The starting design is an antibody Fv that sits against a largely acidic stretch of loops and a short strand on its target, a Rieske (2Fe-2S) protein from the TACK group. All structures and binding effects described here are computed predictions, not experimental results.

Target sequence: MSDSEGYIPLIDEEELEEGKMKAIRVEGKPVLFIKQNGKIYVIDDRCPHMGCKFSGGSLDGNAIICPCHEWRFSLESGEYEEDSNYVLITYPFKVVGGKIWIKLEEDF

Starting design: VH: EVQLQQSGAELVKPGASVKLSCTSSGFFGYGYVMQWVKQRPEEGLEWIGRIILTNGFTKYDPKFQGKATITVDTSSNTAYLQLNSLTSEDTALYYCTRNDREIPSNFAYWGQGTLVTVSA VL: DIQMTQSPASLSASVGETVTITCRASGNTDKEVSWFQQKQGKSPQLLVYSASNLEDGVPSRFSGSGSGTQYSLKINSLQPEDFGTYYCQHGKKKPHTFGGGTKLEIK

Binder residues carry H: or L: for the heavy or light chain, target residues have no prefix, and numbering runs sequentially along each chain.

The heavy chain makes most of the contacts. In CDR-H1, H:F27 rests on F108, H:Y30 lies across T90, Y91, P92 and E105, and H:V33 meets V87. In CDR-H2, H:R50 and H:K59 form salt bridges with E79, while H:N55 and H:F57 engage S77. CDR-H3 covers N85, Y86 and I89. From the light chain, L:E32 hydrogen-bonds to Y86 but lies near the like charge of D83.

What does H:P104→V do in CDR-H3? Predicted affinity falls. The proline rests against Y86, whereas the valine design cannot be placed reliably on the target. Proline restricts the backbone, so it may hold this loop in a shape that suits Y86. The starting design is kept.

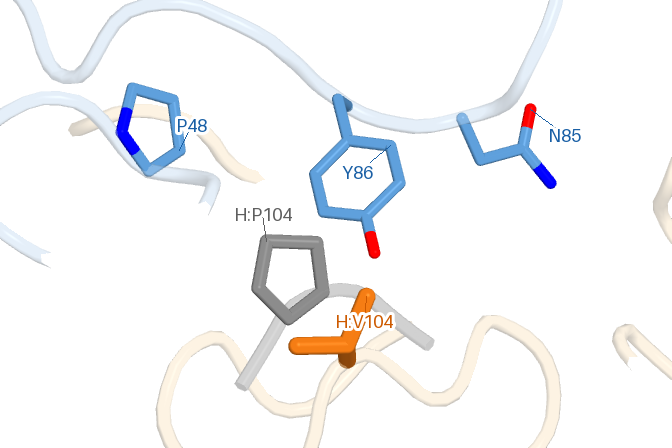
H:P104→V is shown near P48, N85 and Y86, with the old side chain gray, the new one orange and target residues blue. These views use one predicted model apiece and draw its polar contacts as dashes; some don't hold up in repeat predictions, and the text doesn't count them.

How does L:G91→S in CDR-L3 fare? Predicted binding is essentially unchanged. Serine only grazes D83 and N85, as glycine does. A salt bridge appears elsewhere, between H:E102 and R46, without evident benefit, and the replacement is not carried forward.

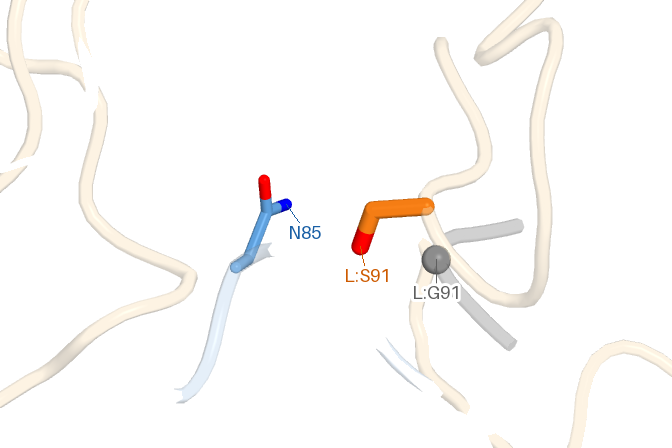
L:G91→S is shown beside N85.

What happens when H:F57→Y is paired with L:K94→Y? This design comes out ahead in the prediction. At H:57, either ring lies against S77. At L:94, a lysine that hardly reaches D83 gives way to a tyrosine that packs against it and hydrogen-bonds to the S84 backbone. Elsewhere, H:F27 meets P92, L:H96 meets S84, and H:E102 pairs with R46.

The new contacts suggest that a ring with a hydroxyl fits this loop better than a flexible charge, although neither replacement is tested alone. Both are carried forward in the best design so far.

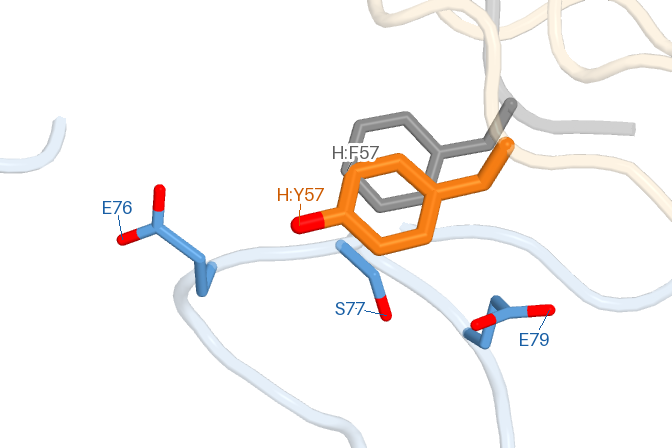
H:F57→Y is shown with E76, S77 and E79.

What is the effect of L:G91→Y? It is predicted to impair binding. Glycine skims D83, S84 and N85, while tyrosine presses against N85, and L:E32 loses its hydrogen bond to Y86. Since serine is tolerated here, the bulk of the ring may be what disturbs the neighboring contact. Glycine stays.

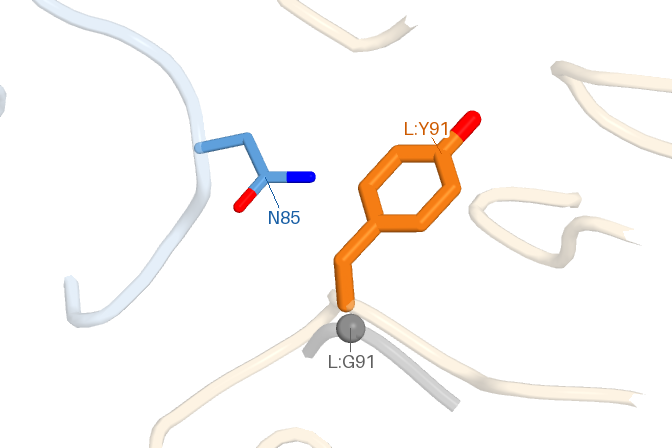
L:G91→Y is shown next to N85.

How does a design with H:G31→L and L:E32→Y compare? Predicted binding is much weaker. Beforehand, H:G31 lightly touches V87, L88 and T90, and L:E32 hydrogen-bonds to Y86. With both side chains enlarged, no dependable pose emerges, so contacts cannot show which replacement is responsible. Neither is kept.

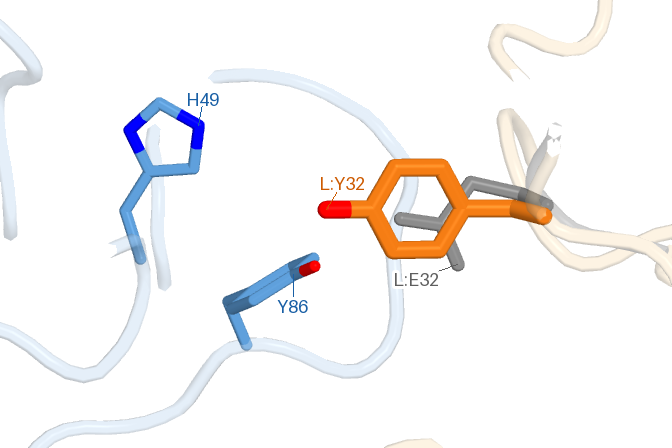
L:E32→Y is shown near H49 and Y86, with the variant laid onto the earlier design's pose.

What follows from H:Y30→S in CDR-H1? Predicted affinity rises. Tyrosine spreads over Y91, P92, E105 and E106, hydrogen-bonding to the backbone of both glutamates. Serine instead tucks against I89 and T90 and hydrogen-bonds to the backbone of L88 and T90 and to the T90 side chain. Its own backbone bonds to E105.

A small hydroxyl side chain probably lets the loop approach the strand closely enough to satisfy its exposed polar groups, outweighing the lost contact between H:F27 and P92. This becomes the best design so far.

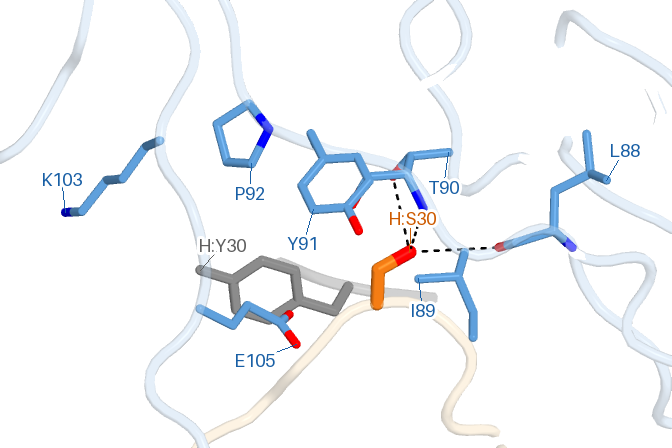
H:Y30→S is shown among L88, I89, T90, Y91, P92 and E105.

What do H:R50→D and H:F107→E do together? The predicted effect is strongly negative. Arginine forms a salt bridge with E79 and phenylalanine lies on N85, but the new design has no trustworthy placement. Bringing two carboxylates toward an acidic surface plausibly causes repulsion on top of removing those contacts, though the separate costs are unknown. Both replacements are dropped.

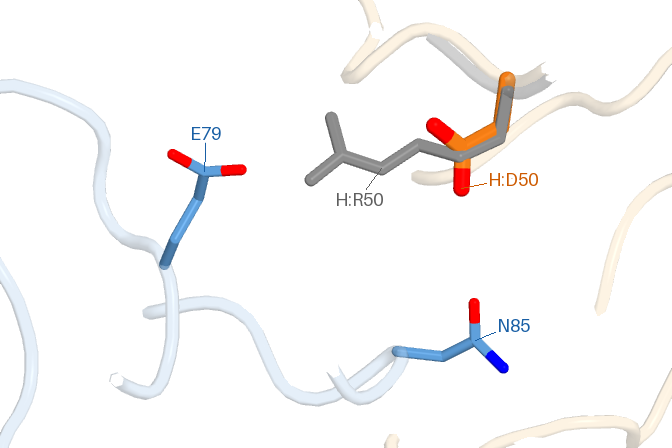
H:R50→D is shown with E79 and N85, with the variant superimposed on the earlier design's pose.

What does L:E32→Y do by itself? The design comes out far behind in the prediction. Glutamate touches Y86 and hydrogen-bonds to it, whereas tyrosine bonds to D83 and lies against D83 and N85. The binder shifts, and H:N55 and H:S105 gain hydrogen bonds, but H:S30 loses its packing against I89 and T90 and its bond to the T90 side chain. The local gains seem to cost the binder its fit at the strand, and glutamate is retained.

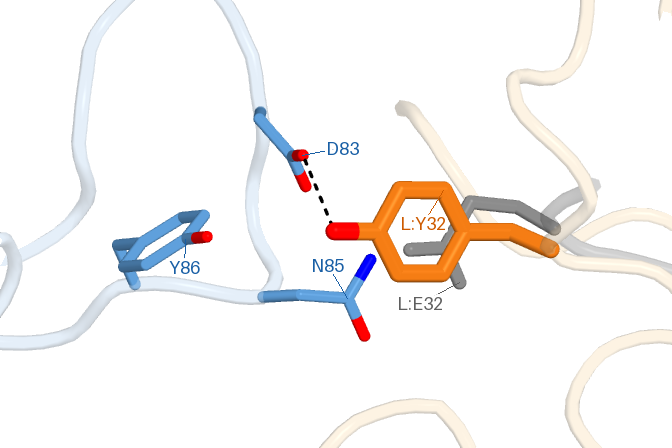
L:E32→Y is shown with D83, N85 and Y86, with the old binder laid onto the new pose.

Where does combining H:Y57→S with L:G91→T lead? Predicted binding is weaker. H:57 trades ring contact with S77 for a hydrogen bond to E79, and threonine at L:91, much like glycine, only brushes S84 and N85. Hydrogen bonds from H:S30 to T90 and from L:H96 to the D83 backbone disappear. The missing ring or the branched threonine could be responsible, and neither replacement is adopted.

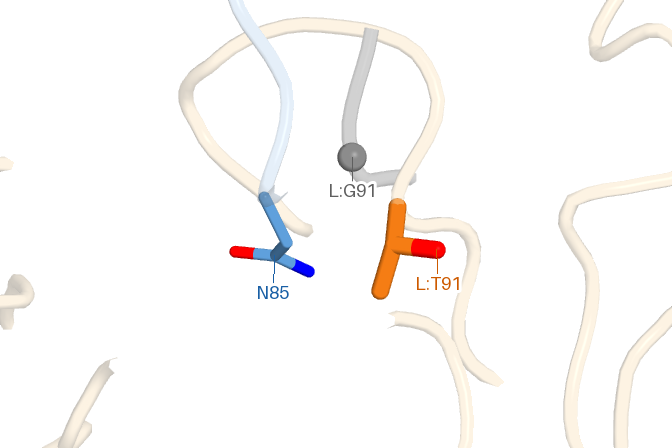
L:G91→T is shown alongside N85.

How does H:G31→L fare alone? Predicted affinity falls sharply. Glycine makes glancing contact with V87, L88 and I89, and the leucine design yields no reliable pose. There may be too little room for leucine where CDR-H1 approaches the strand, or the loop may need a backbone shape that glycine allows. Glycine remains.

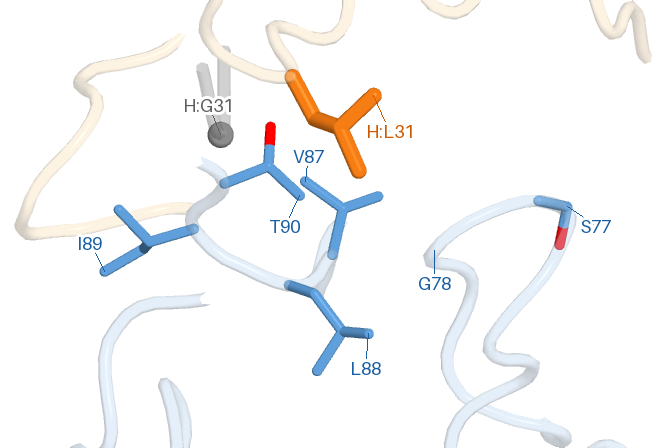
H:G31→L is shown among S77, G78, V87, L88, I89 and T90.

What comes of H:G29→K in the same loop? It is predicted to improve binding. Glycine scarcely reaches E105, while lysine lies against it. The long side chain adds contact, and its positive charge probably suits the acidic surroundings, although it forms no modelled salt bridge. The replacement joins the best design so far.

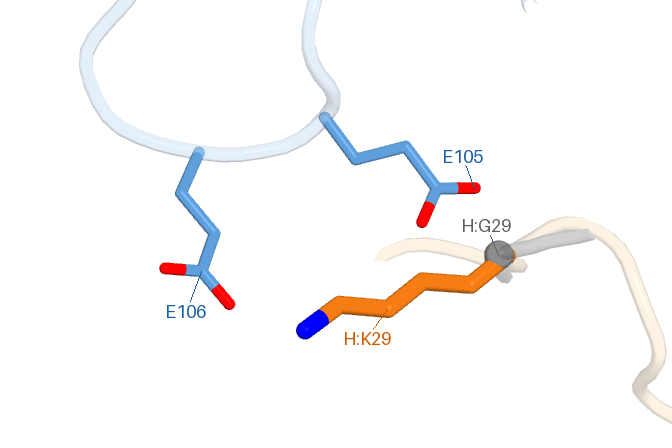
H:G29→K is shown beside E105 and E106.

What happens with H:S105→N and L:E32→Y together? The predicted effect is large and negative. In the best design so far, H:S105 has no consistent target contact and L:E32 now only grazes Y86. The variant cannot be positioned with confidence, so contacts leave the loss unexplained. The pair is set aside.

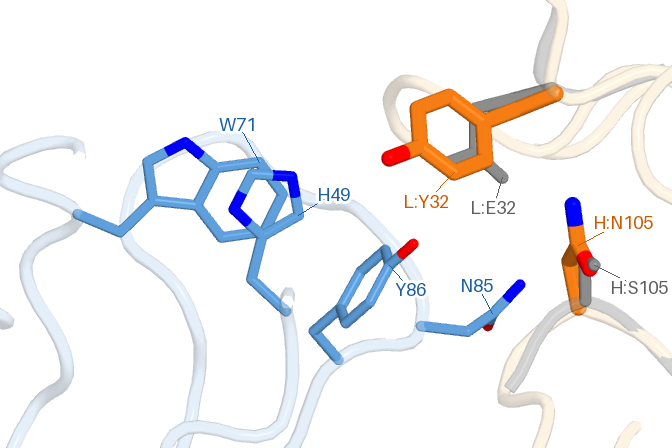
L:E32→Y and H:S105→N are shown with H49, W71, N85 and Y86, with the variant laid onto the earlier design's pose.

What if L:E32→Y comes with L:K92→R? Predicted binding is far weaker. Tyrosine settles against D83 and N85 in place of glutamate's light touch on Y86. At L:92, lysine skims E82, D83 and S84, while arginine hydrogen-bonds to S84 through its own backbone.

L:Y94 and L:H96 gain contacts with S84 but lose contacts with D83, and H:R101 no longer rests on I89. The rearrangement may give up more useful contacts than it creates, and neither replacement is kept.

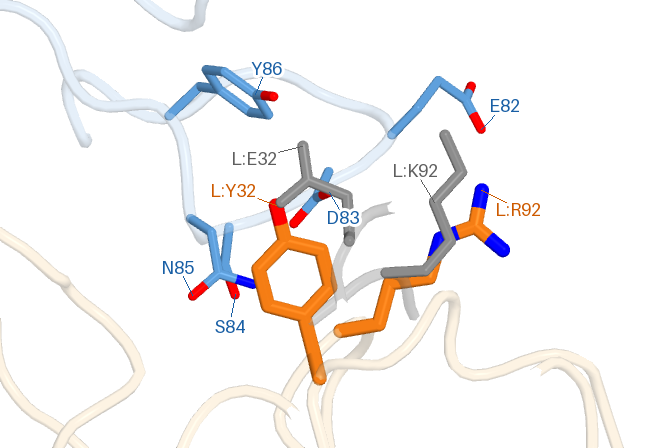
L:K92→R and L:E32→Y are shown along E82, D83, S84, N85 and Y86.

How does L:E32→Y alone behave with H:K29 in place? Predicted affinity falls. Tyrosine again bonds to D83 and lies against D83 and N85. The heavy chain gains contacts with E76, S77 and F108, but H:S30 loses I89, and H:I52 loses E79 and V87.

Because glutamate hardly touches Y86 here, disturbed heavy-chain packing is a likelier cause than a lost Y86 bond. The setback is smaller than in the two preceding designs, suggesting that H:S105→N and L:K92→R each add a cost alongside this tyrosine. Glutamate stays.

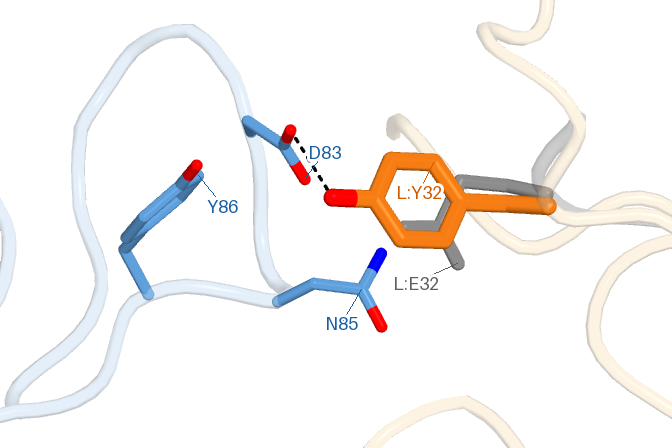
L:E32→Y is shown near D83, N85 and Y86, with the old binder superimposed on the new pose.

What does H:M34→F do in CDR-H1? It is predicted to impair binding severely. Neither residue makes steady contact with the target. Elsewhere, H:N55 gains packing with S77 and L:Y94 with S84, while L:H96 loses its bond to the D83 backbone. These changes do not readily explain so large a loss. This position usually points into the antibody core, where a rigid ring might distort the loop's support. Methionine is retained.

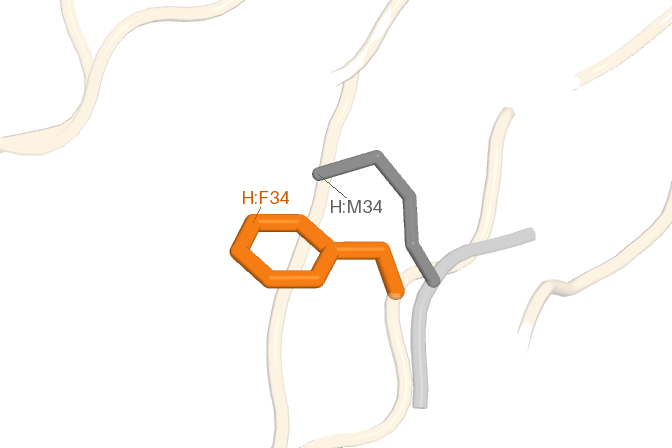
H:M34→F is shown with no target residue close enough to be drawn.

The best design overall carries H:G29→K, H:Y30→S, H:F57→Y and L:K94→Y. Its predicted binding is much stronger than that of the starting design, and its interface is modelled with confidence.

Final design: VH: EVQLQQSGAELVKPGASVKLSCTSSGFFKSGYVMQWVKQRPEEGLEWIGRIILTNGYTKYDPKFQGKATITVDTSSNTAYLQLNSLTSEDTALYYCTRNDREIPSNFAYWGQGTLVTVSA VL: DIQMTQSPASLSASVGETVTITCRASGNTDKEVSWFQQKQGKSPQLLVYSASNLEDGVPSRFSGSGSGTQYSLKINSLQPEDFGTYYCQHGKKYPHTFGGGTKLEIK

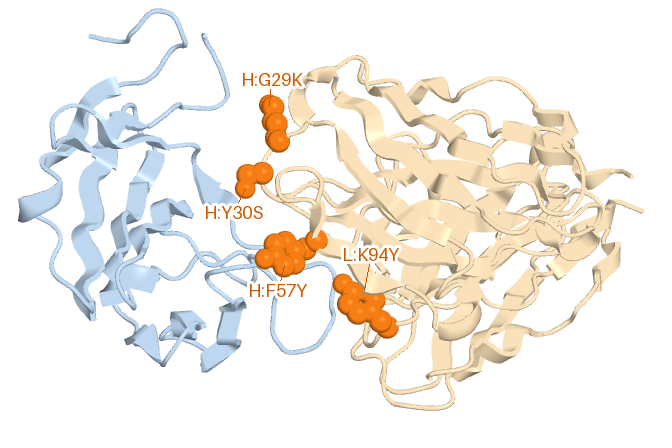
The whole final complex is shown with the target pale blue, the binder pale orange and side chains that differ from the start as orange spheres.

Against this target, the predictions favor a close approach to L88, I89 and T90, with a small hydrogen-bonding side chain at H:30 and glycine at H:31. They favor positive residues facing the glutamates: H:K29 and H:R101 at E105, and H:R50 and H:K59 at E79. Tyrosines at H:57 and L:94, favored as a pair, cover S77 and the loop at D83 and S84, supported by hydrogen bonds from H:N55 and L:H96 to the target backbone. Nonpolar H:I52, H:P104 and H:F107 supply the packing around N85, Y86 and V87.

The predictions argue against acidic residues placed together at H:50 and H:107, bulky side chains at H:31 or L:91, valine at H:104 and phenylalanine at H:34. They also consistently disfavor tyrosine at L:32, whose new contacts appear to come at the expense of the heavy chain's fit around I89.